# Fitting a nanobody to a site of mixed charge on phosphoribosyl-ATP pyrophosphatase

A surface that mixes acidic, basic and nonpolar groups poses an awkward chemical problem. Covering nonpolar side chains is usually favorable, but covering a charge strips away its water, a cost that a well-placed partner has to repay. The site on this target, phosphoribosyl-ATP pyrophosphatase from Methanomicrobiales, presented all these groups across its helices and an adjoining loop.

Target sequence: MTDAKVFDELWQVICERAASESLEKSYVRHLLFHEKGIDKSLEKVGEEAVEFILAAKNGVSEKTVGEAADLIFHMMVALKAADVDFDLVEEELAVRRAGMHLHD

Starting nanobody (VHH): QVQLQESGGGLVQPGGSLRLSCAASGRTFIHYLMSWFRQAPGKEREFVAVATKGNRDTFYADSVQGRFTVSRDDAKNTVYLQMNSLKPEDTAVYYCAISEPYGGADEADYWGQGTQVTVSS

Predicted complex (target, then binder):
């Protein structure tokens, strides 16, 4: 069974990599501190979205799962690059699922 | 059941070239990072190079940038390191490694046994 906690754990790893200069050669840091700035992470989201669409349209289940995971990961990195906490995305989805909208 | 088999190490003169290969077996690793590390005597293992699927992204340690080229053949489940303009400082045991994209460079899930590269006149 998939544990929803895995997305929180992945987000924490992304945040740790973003904060630690001792891990300067991690792939997360390569994306976040690329000379293109946030455009690097945004390009990767686009690339992975296309790969996911092609995998799904071609009907290959295992490939579709792999590309979906790649897309989700790169979307989280892009959120970090945009200084948007992933918890806010989770909260938004939780509010919609509960059928409640908080009107402040 | 996962095995990483490195090859291509050896003795070479300064300025020479070598090409390392690492074939992975037991499963496919298309969505993983394939990377090279090295460890010189008395030093900590250090990152050298990494390639993502389809060679979409490659990046290098500063000390090898412009001299080494990493590439992978995903159909063969194999990663390569072309080492040009070799220097005595490149003498080390070279390891291939396979890791999840979100992990740190030193947190690989699988490691090869290493292949010795010696650059000496």
């Amino acid at each position: 069974m998939t544990d929803a906690k895995v997305f929180d754990e992945l987000w924490q790893v992304i945040c740790e990599r973003a904060a630690s200069e001792s891990l300067e050669k991690s792939y997360v840091r390569h994306l976040l501190f690329h000379e293109k700035g946030i455009d690097k992470s945004l390009e990767k989201v686009g690339e992975e979205a296309v790969e996911f669409i092609l995998a799904a349209k071609n009907g290959v289940s295992e490939k579709t799962v792999g590309e979906a995971a790649d897309l989700i990961f790169h979307m989280m990195v892009a959120l970090k690059a945009a200084d948007v906490d992933f918890d806010l995305v989770e909260e938004e989805l939780a509010v919609r699922r509960a059928g409640m909208h908080l009107h402040d | 059941q996962v095995q990483l088999q490195e090859s291509g190490g050896g003795l070479v003169q300064p300025g020479g070239s070598l090409r390392l290969s690492c074939a992975a077996s037991g499963r496919t690793f298309i969505h993983y990072l394939m990377s090279w590390f090295r460890q010189a005597p008395g030093k900590e293992r250090e990152f050298v190079a990494v390639a993502t699927k389809g060679n979409r992204d490659t990046f290098y340690a500063d000390s090898v940038q412009g001299r080494f080229t990493v590439s992978r053949d995903d159909a063969k489940n194999t990663v390569y390191l072309q080492m040009n303009s070799l220097k005595p400082e490149d003498t080390a045991v070279y390891y291939c490694a396979i890791s999840e994209p979100y992990g740190g460079a030193d947190e690989a899930d699988y490691w090869g046994q290493g292949t010795q590269v010696t650059v000496s006149s």

Every structure and every verdict on binding here came from prediction, not measurement. Residues are numbered sequentially along each chain, without an antibody numbering scheme.

In the starting model, the binder's first binding loop, CDR1, lay against target Tyr27 and the helix carrying Asp70. CDR2 also met Tyr27, along with the target's lysines and acidic residues, while CDR3 reached target Leu10, Phe73 and Arg17. A script chose the changes and made each candidate from the best design so far, called the baseline.

## CDR2 and the surroundings of target Tyr27

The first candidate put histidine in place of Asp57 in CDR2, and the modelled interface deteriorated sharply. The aspartate had rested against target Tyr27 and formed salt bridges with Lys40 and Lys44. Histidine, larger and mostly neutral, probably could not replace that attraction, although no reliable complex emerged to confirm this.

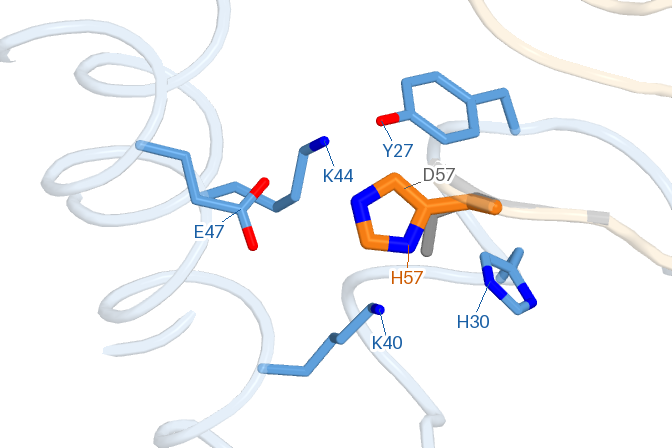
Histidine (orange) in place of Asp57 (gray), laid onto the earlier pose, with target residues including Tyr27, Lys40 and Lys44 in blue. Dashes in these pictures mark polar contacts in a single prediction; a bond that most other predictions lack is treated as absent in the text.

With isoleucine in place of Thr52, glutamine in place of Lys53 and asparagine in place of Gly103, the modelled interface deteriorated badly. In CDR2, Thr52 had touched target Tyr27, and Lys53 had paired with target Glu48, Glu67 and Asp70. Gly103 in CDR3 had only grazed the target. Losing the lysine's charge was a plausible cause, but the binder could not be placed with confidence and the changes could not be separated.

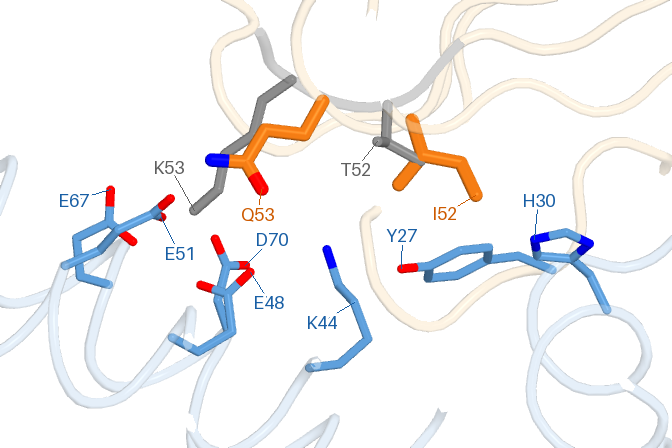
Glutamine in place of Lys53 and isoleucine in place of Thr52, overlaid on the earlier pose near target Tyr27, Glu48, Glu67 and Asp70.

Valine in place of Thr52, glycine in place of Pro101 and glutamine in place of Gly103 came next, and the modelled interface deteriorated greatly. Pro101 in CDR3 had nestled against target Tyr27 and Phe73. Glycine removes that nonpolar ring and loosens the backbone, which may have mattered. However, this candidate, like the previous one, also lost the Thr52 hydroxyl and the flexibility of Gly103, and it gave no dependable structure.

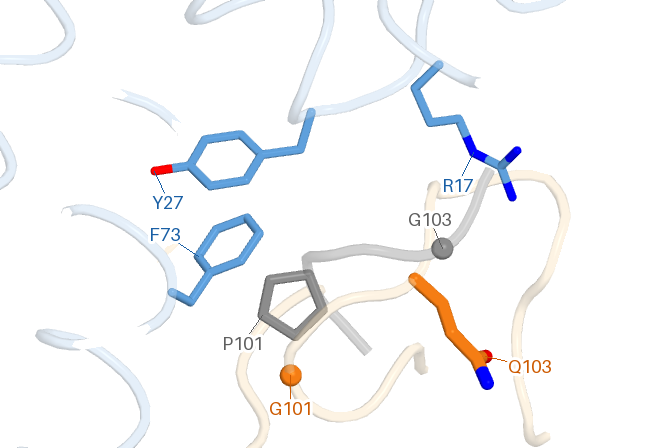
Glycine in place of Pro101 and glutamine in place of Gly103, overlaid on the earlier pose near target Arg17, Tyr27 and Phe73.

## CDR3, the target loop and the nonpolar patch

A CDR3 candidate combined threonine in place of Ser99, leucine in place of Ala105 and glycine in place of Asp106, and the modelled interface improved. Where alanine had only skimmed target Lys25 and Ser26, leucine settled against them and formed a hydrogen bond between its backbone and that of Lys25. Gly106 gained a backbone hydrogen bond to target Glu24, while position 99 had no steady contact before or after.

A closer fit to the target loop probably outweighed the costs: binder Asp62 lost its salt bridge with target Lys25, and binder Glu107 came near the like charge of target Glu24. No single change could claim the credit, and all three entered the baseline.

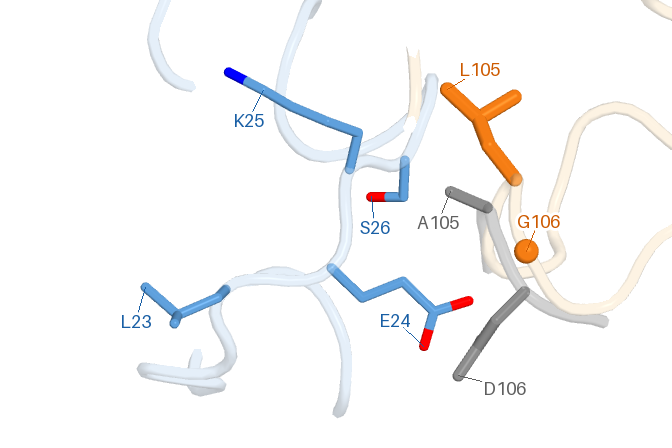
Leucine in place of Ala105 and glycine in place of Asp106, beside target Leu23, Glu24, Lys25 and Ser26.

With tryptophan in place of Tyr102, the modelled interface improved. Tyrosine had covered target Leu10 and Phe73. Tryptophan kept those contacts, reached target Val13 and added a backbone hydrogen bond to Arg17. Its broader ring system seemed to cover this nonpolar helical patch more fully, and the change was carried forward.

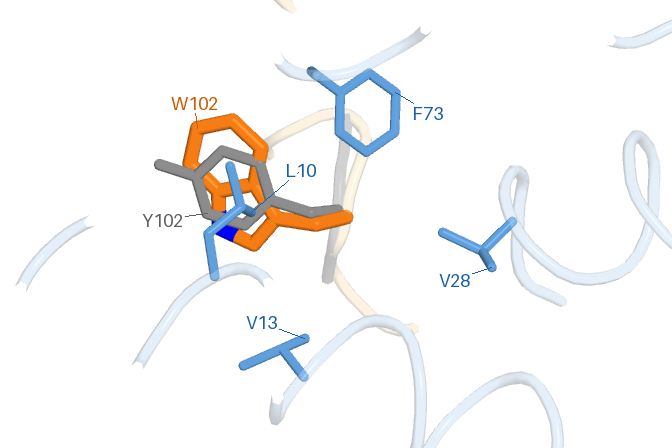
Tryptophan in place of Tyr102, with target Leu10, Val13, Val28 and Phe73.

## Charged side chains across the interface

Lysine in place of Arg56 left the modelled interface about the same. Either CDR2 side chain formed a salt bridge with target Glu51, suggesting that this pairing did not need arginine's particular shape. The baseline kept arginine.

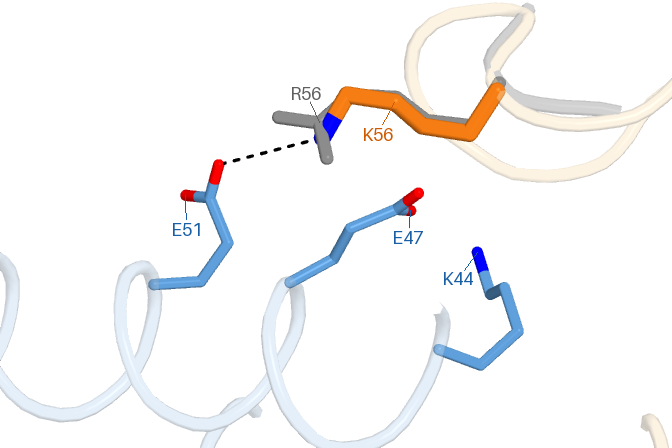
Lysine in place of Arg56, near target Lys44, Glu47 and Glu51.

The next candidate carried leucine in place of Gly103, serine in place of Gly106 and glutamine in place of Glu107, and the modelled interface held steady. Leu103 remained at the fringe, while Ser106 hydrogen-bonded to target Glu24, which glycine only brushed in this baseline. Gln107 traded a salt bridge with target Arg17 for a hydrogen bond and removed the like charge near Glu24. Gains and losses may have cancelled, and none of the changes was kept.

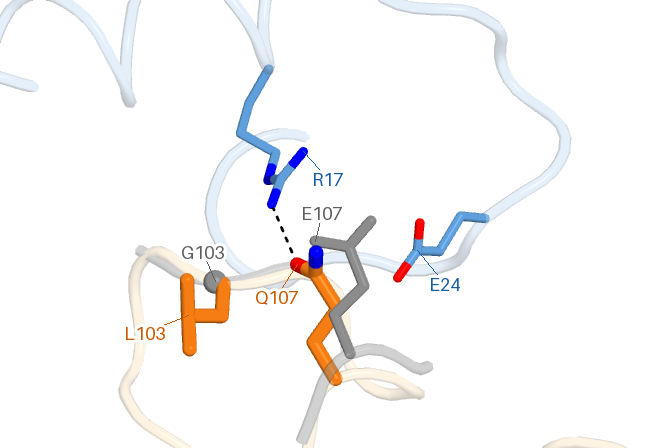
Glutamine in place of Glu107 and leucine in place of Gly103, near target Arg17 and Glu24.

Tryptophan in place of Asp57 made the modelled interface deteriorate severely. In the baseline, the aspartate hydrogen-bonded to target Tyr27 and paired with Lys40 and Lys44. Tryptophan instead lay against target Tyr27 and His30, hydrogen-bonding to the latter. Binder Phe59 lost its contact with those rings, and binder Arg56 approached the like charge of target Lys44. The new aromatic contacts were apparently poor compensation.

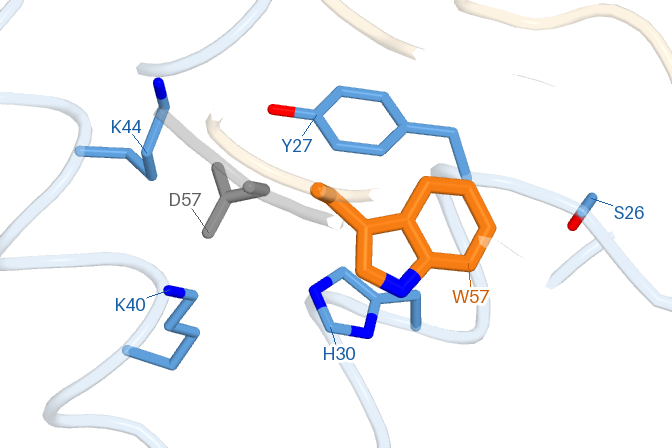
Tryptophan in place of Asp57, among target Tyr27, His30, Lys40 and Lys44.

Aspartate in place of His31, isoleucine in place of Asp57 and tyrosine in place of Phe59 together brought a large deterioration in the modelled interface. His31 in CDR1 had hydrogen-bonded to target Asp70, so an aspartate there risked repulsion. Isoleucine offered the target lysines no charge, and tyrosine added a hydroxyl to a ring that had lain against target Tyr27 and His30. Without a trustworthy pose, the share of each change stayed unknown.

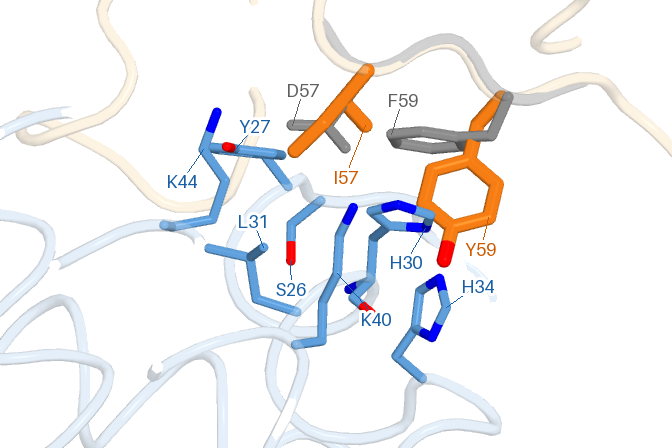
Isoleucine in place of Asp57 and tyrosine in place of Phe59, overlaid on the earlier pose near target Tyr27, His30, Lys40 and Lys44.

When lysine stood in place of Asp57, the modelled interface deteriorated steeply. No convincing complex was predicted, but the old arrangement would have set a positive charge beside target Lys40 and Lys44, presumably turning attraction into repulsion.

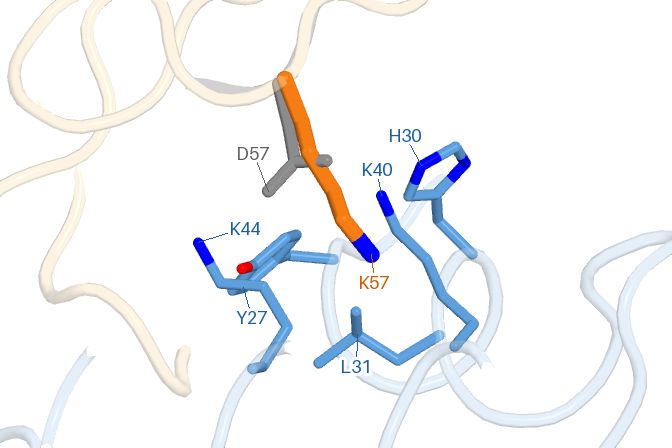
Lysine in place of Asp57, overlaid on the earlier pose near target Tyr27, Lys40 and Lys44.

Glutamate in place of Lys53 caused the modelled interface to deteriorate. The salt bridges to target Glu48, Glu67 and Asp70 disappeared, leaving a carboxylate close to Glu67 and Asp70. Binder Arg56 picked up target Glu48, but binder His31 let go of target Asp70, and binder Asp57 lost its bridge to target Lys44. Repulsion at the acidic cluster appeared to unsettle neighboring contacts as well.

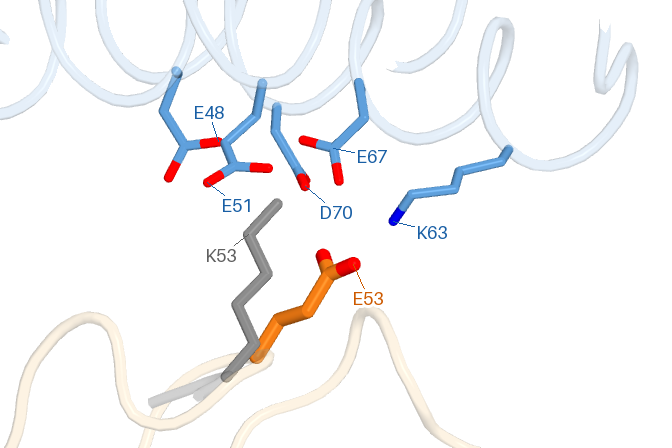
Glutamate in place of Lys53, with target Glu48, Glu67 and Asp70.

Another candidate had tyrosine in place of Asp57, and its modelled interface deteriorated heavily. The binder found no reliable placement. Tyrosine can form hydrogen bonds but, like every other replacement tried here, lacks a negative charge, which pointed to pairing with target Lys40 and Lys44 as the aspartate's main contribution.

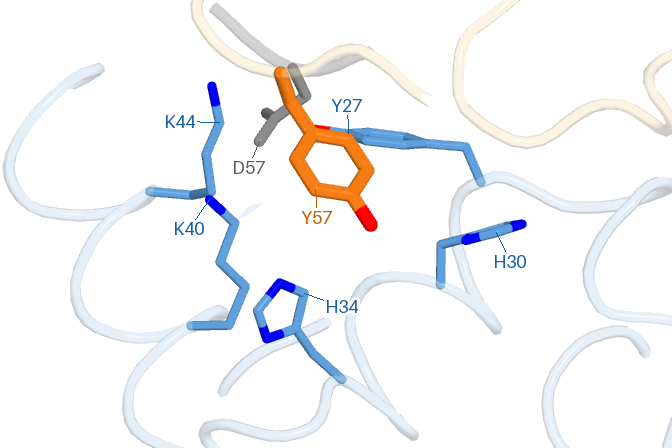
Tyrosine in place of Asp57, overlaid on the earlier pose near target Tyr27, His30, Lys40 and Lys44.

With phenylalanine in place of Leu33, tyrosine in place of Arg56 and lysine in place of Glu107, the modelled interface deteriorated drastically. These changes enlarged a CDR1 side chain beside target Tyr27, removed the positive partner of target Glu51 and reversed the charge facing target Arg17. Any could have contributed, and the predicted complex was too uncertain to distinguish them.

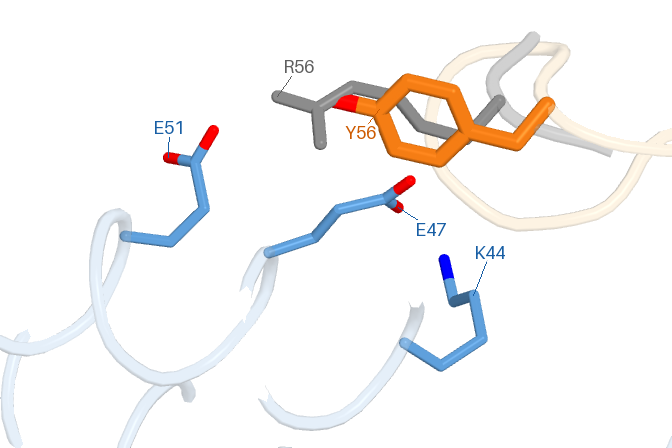
Tyrosine in place of Arg56, near target Lys44, Glu47 and Glu51.

## CDR3 glycines beside target Glu24

Alanine in place of Gly106 made no appreciable difference to the modelled interface. Glycine had only skimmed target Glu24, and alanine made no lasting contact, so the added methyl group seemed to matter little. Glycine stayed in the baseline.

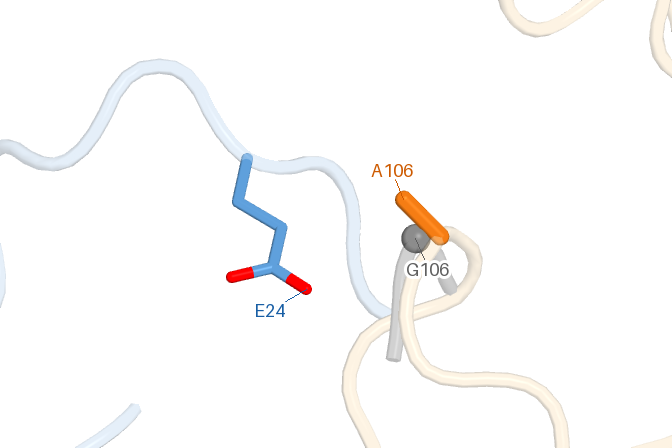
Alanine in place of Gly106, beside target Glu24.

Leucine in place of Gly104 followed, and the modelled interface improved. Glycine had made only glancing contact with target Arg17 and the loop from Glu24 to Ser26, whereas leucine pressed against Arg17 and Glu24. Charged side chains have hydrocarbon stems, which may explain how a nonpolar residue suited this spot. Although binder Glu107 lost its salt bridge with target Arg17, this candidate became the baseline.

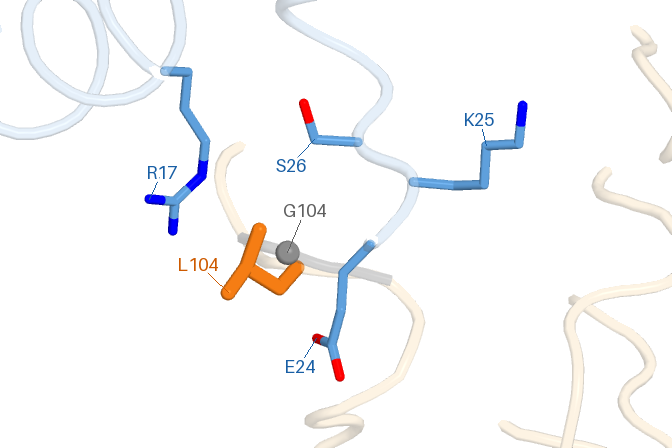
Leucine in place of Gly104, with target Arg17, Glu24, Lys25 and Ser26.

## CDR1 and the target's aromatic rings

Given threonine in place of His31, the modelled interface deteriorated. Histidine had lain against target Gly66 and Asp70 and hydrogen-bonded to the latter, while threonine, probably too short, held no steady contact. Binder Lys53 also lost target Glu48, and binder Pro101 and Trp102 came away from target Phe73. New salt bridges from binder Arg56 to target Glu48 and Glu67 evidently did not make up the difference.

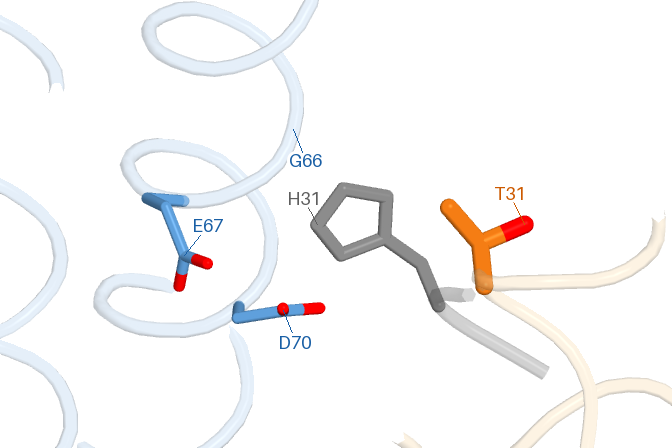
Threonine in place of His31, near target Gly66, Glu67 and Asp70.

Proline in place of Leu33, leucine in place of Pro101 and tyrosine in place of Trp102 came as a set, and the modelled interface deteriorated sharply. Leu33 had touched target Tyr27, Pro101 had met target Phe73, and Trp102 had covered the nonpolar patch. No credible pose remained. Because earlier baselines had accommodated Tyr102, suspicion fell more on adding one proline and removing another, either of which could have reshaped the backbone.

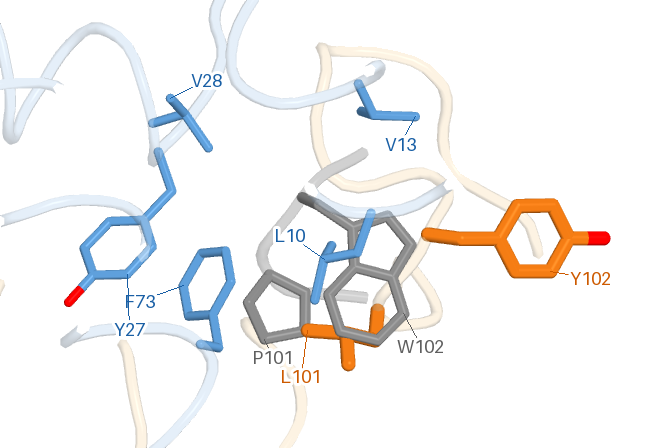
Tyrosine in place of Trp102 and leucine in place of Pro101, overlaid on the earlier pose near target Leu10, Val13, Tyr27 and Phe73.

Phenylalanine in place of Leu33, this time alone, made the modelled interface deteriorate greatly. The new ring still touched target Tyr27, but binder Asp57 lost its hydrogen bond and packing with that tyrosine. Phe47 in the binder's framework left target Lys25, and binder Arg56 gained a bridge to target Glu48 while nearing the like charge of Lys44. Extra bulk probably disturbed the fit around Tyr27, and it may have hurt the earlier combination containing this change too.

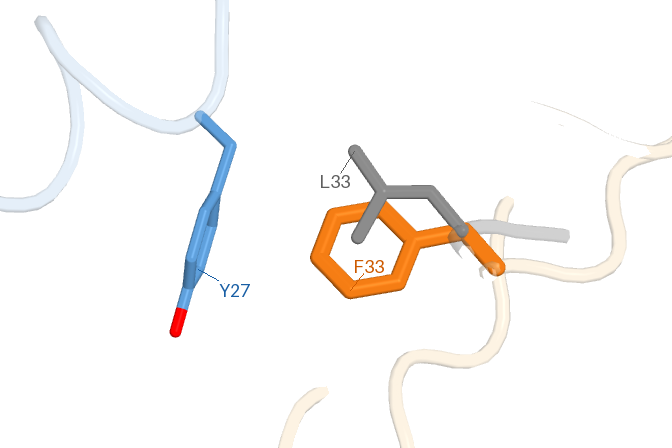
Phenylalanine in place of Leu33, beside target Tyr27.

## The interface as a whole

The best design was the baseline that gained leucine in place of Gly104. It also carried threonine in place of Ser99, tryptophan in place of Tyr102, leucine in place of Ala105 and glycine in place of Asp106, all in CDR3. Its modelled interface had improved greatly over the start and was predicted with confidence.

Final sequence: QVQLQESGGGLVQPGGSLRLSCAASGRTFIHYLMSWFRQAPGKEREFVAVATKGNRDTFYADSVQGRFTVSRDDAKNTVYLQMNSLKPEDTAVYYCAITEPWGLLGEADYWGQGTQVTVSS

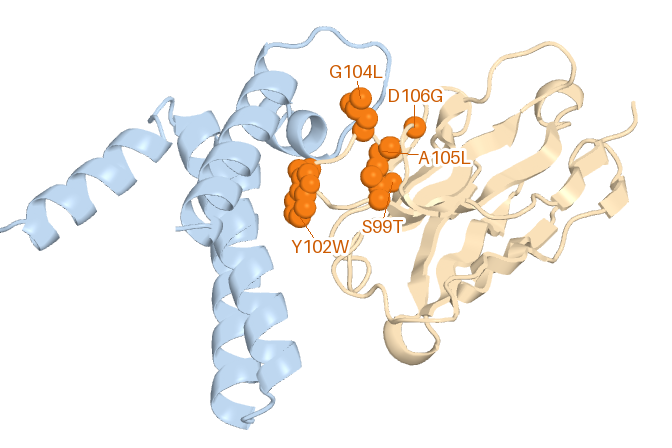
The final complex, with the target pale blue, the binder pale orange and the side chains that differ from the start as orange spheres.

The predictions favored a binder that matched the target's charged helices through CDR1 and CDR2. That meant a compact acid at binder position 57 for target Lys40 and Lys44, lysine at 53 for the acidic cluster, arginine or lysine at 56 for target Glu51, and histidine at 31 for target Asp70. Binder Leu33, Thr52 and Phe59 surrounded target Tyr27, and Pro101 met target Phe73, though of these only Leu33 was varied alone.

In CDR3, the predictions favored more nonpolar surface: tryptophan at 102 over target Leu10, Val13 and Phe73, leucine at 104 against target Arg17 and Glu24, and, as part of a combined change, leucine at 105 along target Lys25. Position 106 tolerated small residues, and the salt bridge from Glu107 appeared dispensable. The models argued against removing the acid at binder position 57, reversing the charge at 53, shortening the side chain at 31 or placing an aromatic ring at 33.